# Fitting a minibinder to a peroxiredoxin surface

The target is a thioredoxin-dependent peroxiredoxin from Pseudomonadota. The surface covered by the binder includes a loop running into a serine-rich helix, a tyrosine on a loop between strands, and a scattering of lysines and arginines. The binder is a helical protein of 85 residues.

Target sequence: MTQLPNFLVTTVEADTSRHTTAQPQFIQRQINLQDYAKQSDKGLIVYFYPKDNSSGCSVQAQDFSQHLTQLQQLGYQVIGVSRDSVKSHEKFITNKQITFPLVSDTDEQLCQYFGIIAEKKLYGKVSLGVVRSTLIFDNTGKLVYEMRNVRAKGHMDKLLAVLPTL

Starting binder sequence: SDIFNEENFLLVDYLVELVKRKEYERAGDELVRHVKRKGYTPDEILELIYNLLEDEEDEEADRVGDAIVKRMREEGEYDEVIRRL

This is the structural model for those sequences.
Amino acid sequence: MTQLPNFLVTTVEADTSRHTTAQPQFIQRQINLQDYAKQSDKGLIVYFYPKDNSSGCSVQAQDFSQHLTQLQQLGYQVIGVSRDSVKSHEKFITNKQITFPLVSDTDEQLCQYFGIIAEKKLYGKVSLGVVRSTLIFDNTGKLVYEMRNVRAKGHMDKLLAVLPTL
Amino acid sequence: SDIFNEENFLLVDYLVELVKRKEYERAGDELVRHVKRKGYTPDEILELIYNLLEDEEDEEADRVGDAIVKRMREEGEYDEVIRRL
Repeated sequence: MTQLPNFLVTTVEADTSRHTTAQPQFIQRQINLQDYAKQSDKGLIVYFYPKDNSSGCSVQAQDFSQHLTQLQQLGYQVIGVSRDSVKSHEKFITNKQITFPLVSDTDEQLCQYFGIIAEKKLYGKVSLGVVRSTLIFDNTGKLVYEMRNVRAKGHMDKLLAVLPTL
Repeated sequence: SDIFNEENFLLVDYLVELVKRKEYERAGDELVRHVKRKGYTPDEILELIYNLLEDEEDEEADRVGDAIVKRMREEGEYDEVIRRL
């Protein structure tokens, strides 16, 4: 039975509490994902992506941002995960106007916990990397559904189809 | 250096649209013209190329990857990048 981990993760998100936005502001936190899931009505969507500002990762971030209210009405909060630094996430959040938190998993602790690091083939080369995945947890932190090795294009439609059945 | 700046973000968005339209040679030309103008290191160039290729279907990634390699060979300056691809 797979659970959200008890260790802390570093998140960054846009600070929207300021009314003047002459320069972007961010909130960095150390959070426990189980506690974060408890704040949701039904659960937590944790999606893993390879790299900030890549084409597929930008598509995913835009899809999640555009559907965030809909996902929250279904009872789910969203958090994204990559191995990029906090500084990289700040640029990504600004560039794509991301409105949900991103985990900076630079030591791969969260990715390794869920087995997200695997061999990938791209343009004839095999390397180890983050496999694009979406894991859905209930509000007690129990894994209830997983989608591994997904493509960014069309992923939101598949996610929206499965969420009501959980 | 920070290869994921605003200019490169906009470039990648544009190249993705070219790939969707199956304009693979044009995408390769635009990428190579850009990296030549900026004078990026081989590591930076490879990171930008893999950023473009990562979310394409295998066939699409092969086609735009081949177009990039073709244009780099025509330039004659990118042997290390070609070798590492």

All structures and outcomes here are computed predictions, not measurements. Each variant is compared with the parent sequence, meaning the best design up to that point. Substitutions always refer to the binder.

## The serine-rich segment and its surroundings

Binder F9, in helix 1, rests against target N53 and K96, and F9W enlarges its ring. Binding under F9W is predicted to be preserved. The tryptophan still meets target N53 and reaches K91 in place of K96, while binder D55 loses a hydrogen bond to the backbone of target G56. The larger ring seems to fit without adding anything, and F9 stays.

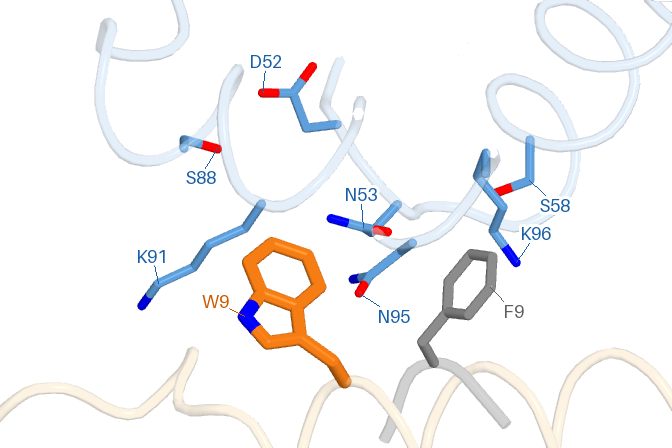
F9W near target N53, K91 and K96, with the old side chain in gray, the new one in orange and target residues in blue. Each close-up shows one of several predicted models, with close polar atoms joined by dashes; a bond that most other predictions lack is treated as absent in the text.

In helix 3, binder N51 touches target S54 and hydrogen-bonds to the backbone of target S55. N51R puts a long, positive side chain there. Relative to the parent sequence, it makes the modelled interaction weaker. No reliable bound arrangement emerges, but arginine may be too long, or unsuitably charged, for so close an approach to the backbone.

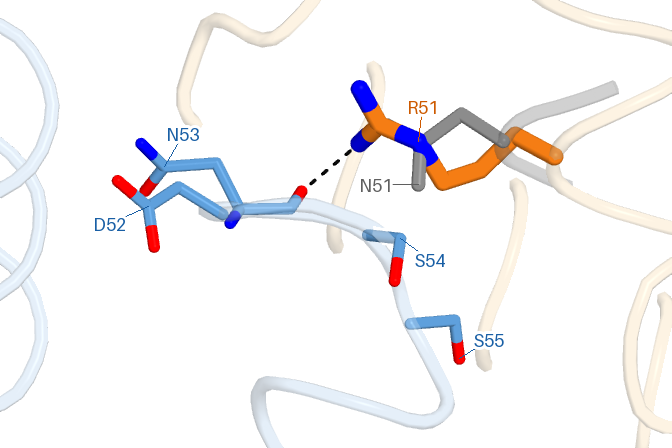
N51R beside target N53, S54 and S55.

The binder loop residue D55 bonds to the backbone of target G56 and forms a salt bridge with target R132. D55K reverses its charge. Predicted affinity worsens, and the binder's placement becomes uncertain. Lysine probably turns attraction to the arginine into repulsion.

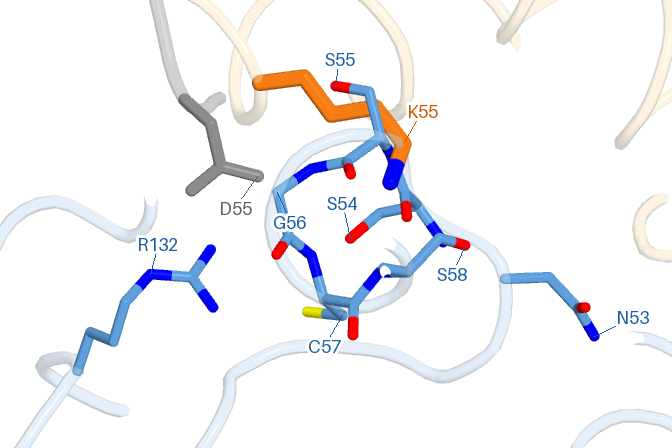
D55K overlaid on the parent's pose, near target G56 and R132.

N51D returns to the binder asparagine beside target S54 and S55, exchanging its amide for a carboxylate of similar size. Following N51D, the complex is predicted to be more stable. The aspartate lies against target S55 and hydrogen-bonds to both its backbone and its side chain. Binder F9 also gains contact with that serine, although binder D55 loses its bond to target G56 and binder V69 parts from target Y123.

Backbone NH groups near the start of a helix often welcome a short, negative acceptor, which could explain why aspartate helps where arginine hurts. N51D joins the parent sequence.

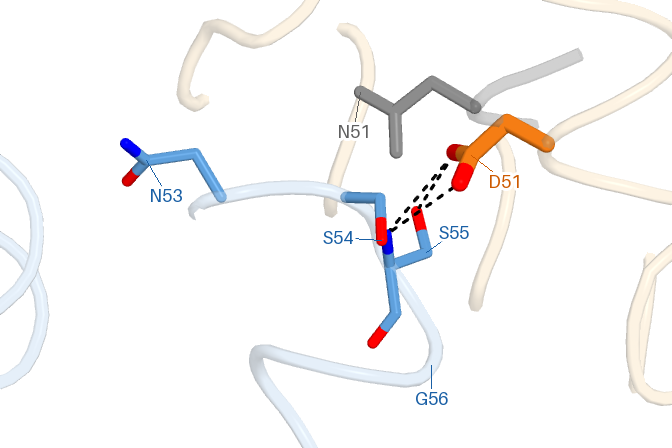
N51D beside target S54, S55 and G56.

F4Y adds a hydroxyl to a binder loop residue that nestles against target K51, N53 and S54. This variant is computed to be a far worse binder than the parent sequence. Its position on the target is unresolved, though the site plausibly lacks room or a partner for the hydroxyl.

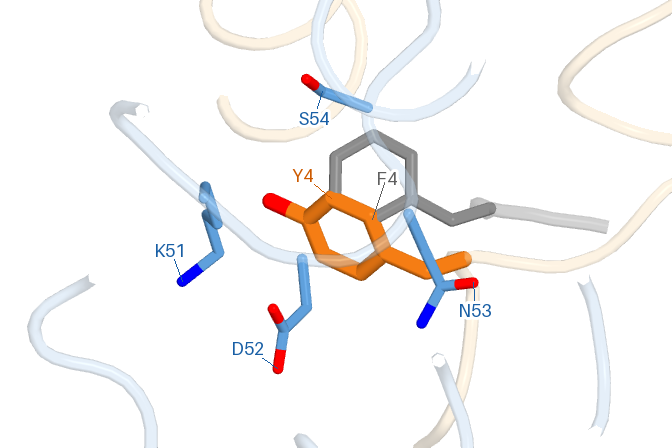
F4Y with target K51, N53 and S54.

Binder E54, in helix 3, now touches target P50 and pairs with target R132. E54L removes its charge. Modelled binding under E54L is impaired. Leucine keeps the proline contact, and binder F9 gains one with target V59, but the salt bridge is gone, which is the likely cost.

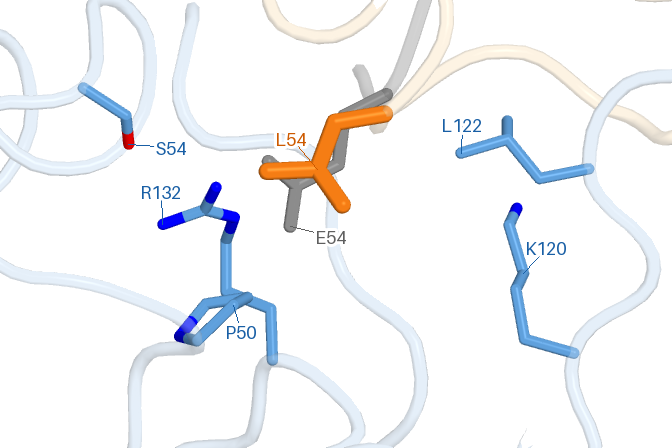
E54L with target P50, K120 and R132.

Earlier in the same helix, binder E47 only grazes target K51, and E47F replaces it with an aromatic ring. The predicted interaction is weaker than the parent's. The new ring meets target S54, while binder F4 loses contact with target K51 and S54. The two phenylalanines may be competing for one patch.

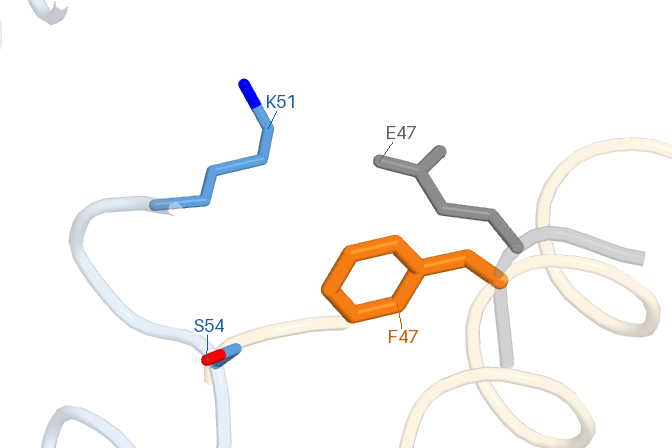
E47F near target K51 and S54.

## The tyrosine loop and neighboring residues

E6W/L53W/D66F introduces three aromatic side chains. In the parent, binder E6 pairs with target K96, binder L53 lies against target L122 and Y123, and binder D66 hydrogen-bonds to that tyrosine. Expected affinity falls sharply, with no dependable model of the complex. Lost polar bonds and crowding are both possible causes, and no single substitution can be blamed.

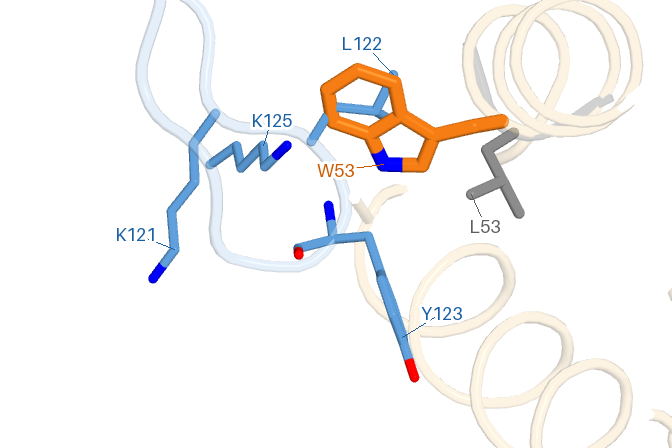
L53W from the combined variant, overlaid on the parent's pose near target L122 and Y123.

The binder's terminal residue, L85, leans on target Y123, and L85V shortens it. Following L85V, the modelled complex is less stable. Valine still touches the tyrosine, so the contacts do not explain the decline.

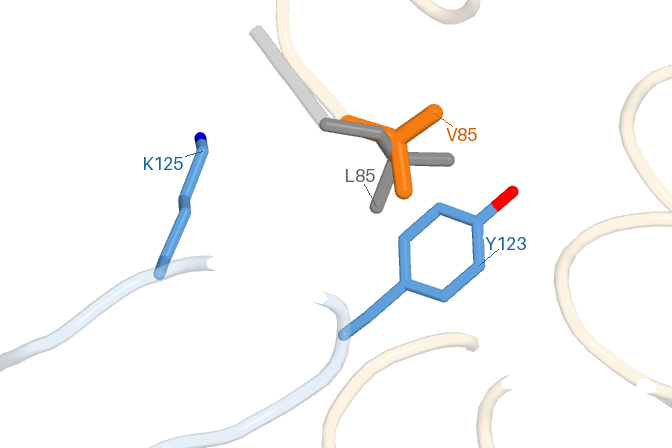
L85V near target Y123 and K125.

In helix 4, binder G65 makes only glancing contact with target Y123. G65I gives it a branched side chain. The variant is predicted to bind far worse than the parent sequence and cannot be placed with confidence. Glycine probably leaves space that the target loop needs to approach the helix.

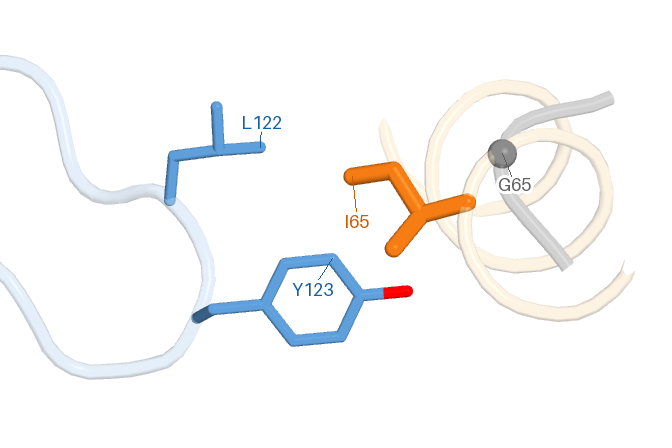
G65I beside target L122 and Y123.

E54H puts an imidazole in place of the binder glutamate that meets target P50 and R132. Computed binding under E54H is severely impaired, and the bound geometry is uncertain. Neither histidine nor leucine supplies a negative charge, suggesting that the salt bridge matters. Why histidine fares so poorly is unclear.

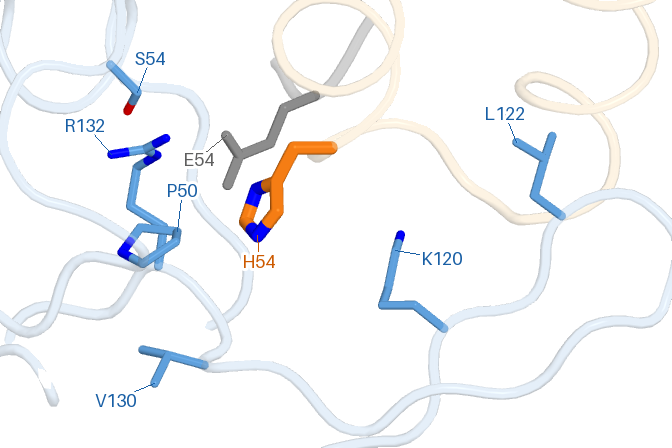
E54H with target P50, K120 and R132.

L85Y replaces the binder leucine on target Y123 with a larger, more polar ring. Relative to the parent sequence, it makes the predicted interaction much weaker, leaving no trustworthy contacts to inspect. Since valine also falls short, this position appears to prefer leucine's particular size and shape.

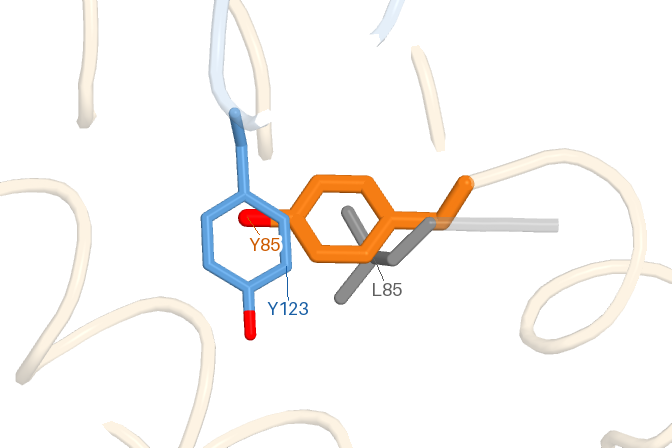
L85Y beside target Y123.

## Helix 1 and the edges of the interface

Binder K20, in helix 1, sits close to the similarly charged target K153. K20D makes it negative. Predicted affinity improves greatly. The aspartate forms a salt bridge with target K153, so attraction replacing repulsion is the likely reason. Binder D55 also gains contact with target R151 and a hydrogen bond to the backbone of target A152, while binder F9 reaches target V59. K20D is carried forward.

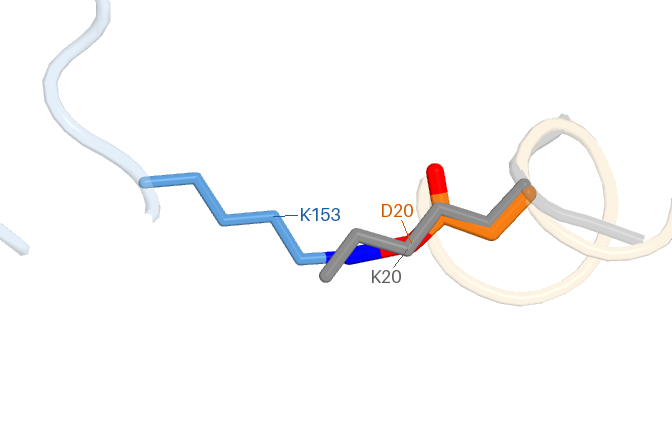
K20D near target K153.

Binder D13, in the same helix, has no consistent partner on the target. D13L makes it hydrophobic. Following D13L, the complex is computed to be more stable. Leucine merely brushes target V59, so direct contact explains little; its greater tendency to form helices may contribute. D13L enters the parent sequence.

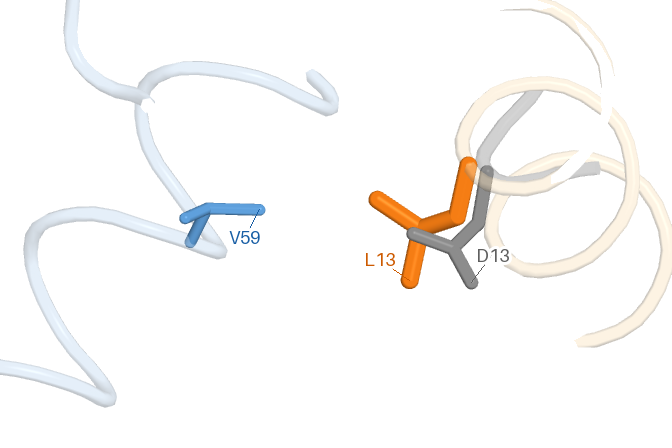
D13L near target V59.

L53Y enlarges the binder's helix 3 leucine that rests on target L122 and Y123. The variant is expected to be a worse binder than the parent sequence. The new ring retains only the Y123 contact. Binder Y50 also leaves target L122, binder G65 loses a backbone hydrogen bond to target Y123, and binder V16 parts from target K153.

New contacts, from binder Y50 to target K125 and from binder E54 to target P50 and K120, apparently fail to compensate. The bulkier ring may shift how the binder sits, and L53 stays.

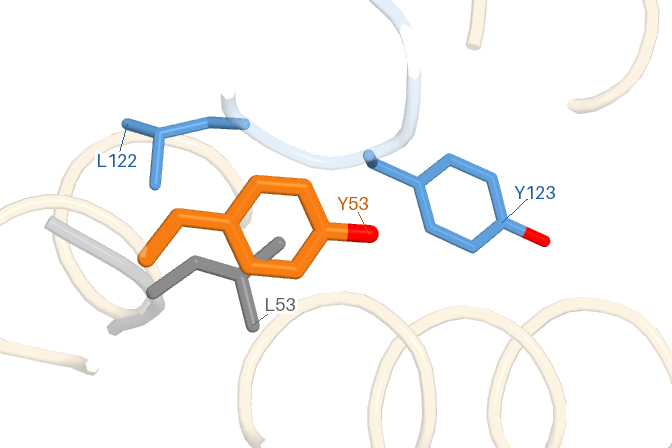
L53Y beside target L122 and Y123.

V16W/E56M/D58E alters helix 1, a loop and helix 4. In the parent, binder V16 touches target K153, binder E56 pairs with target R151, and binder D58 scarcely reaches target K121. Binding under these substitutions is predicted to improve, and all three are kept.

Binder W16 settles against target S55, and the longer E58 forms a salt bridge with target K121. Binder M56 only skims target R151, but binder E57 gains a salt bridge to it, while binder E17 loses its pairing with target K153. Added packing and better reach may both help, although their contributions cannot be separated.

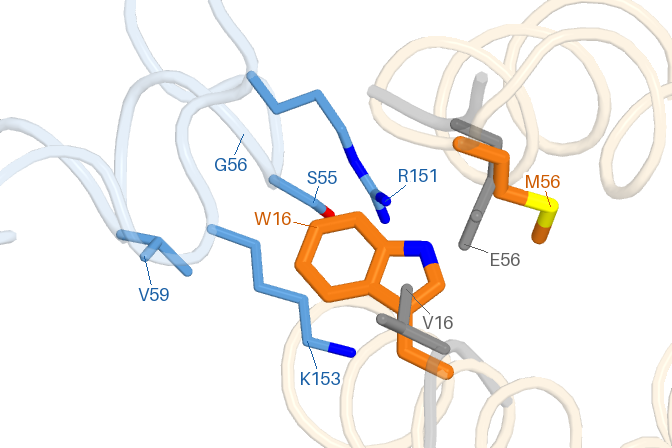
V16W and E56M with target S55, V59, R151 and K153.

## The interface as a whole

The best design carries D13L/V16W/K20D/N51D/E56M/D58E and is predicted to bind far better than the starting sequence, with a confidently modelled interface.

Final binder sequence: SDIFNEENFLLVLYLWELVDRKEYERAGDELVRHVKRKGYTPDEILELIYDLLEDMEEEEADRVGDAIVKRMREEGEYDEVIRRL

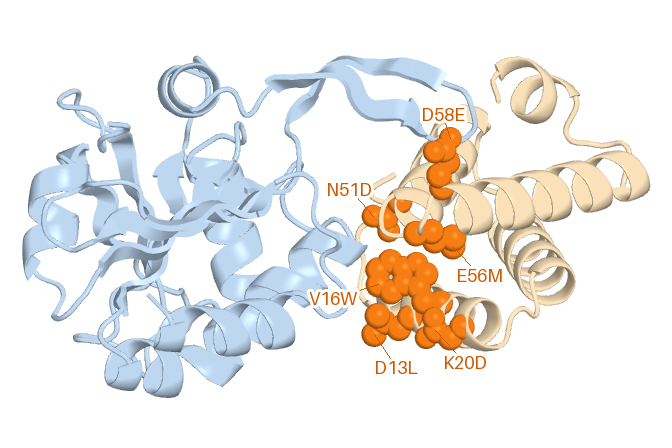
The final complex, with the target in pale blue, the binder in pale orange and side chains that differ from the start as orange spheres.

Around target S55, the predictions favor a short, negative hydrogen-bond acceptor, binder D51, surrounded by the nonpolar side chains of binder F4, F9 and V12. Binder W16 joins this group, though it is tested only in combination. Tryptophan is tolerated at binder position 9, and leucine is preferred to aspartate at 13.

Opposite the target's positive charges, the predictions favor carboxylates: binder D20 for target K153, and binder E54 and D55 for target R132. Binder E6, E57, E58 and E60 extend this pattern in the model. Around target L122 and Y123, the favored fit uses leucines at binder positions 53 and 85 and glycine at 65, with binder D66 hydrogen-bonding to the tyrosine.

The predictions argue against positive residues at binder positions 20, 51 and 55, loss of the acid at 54, a shorter side chain at 85, and added bulk at 4, 47, 53, 65 or 85.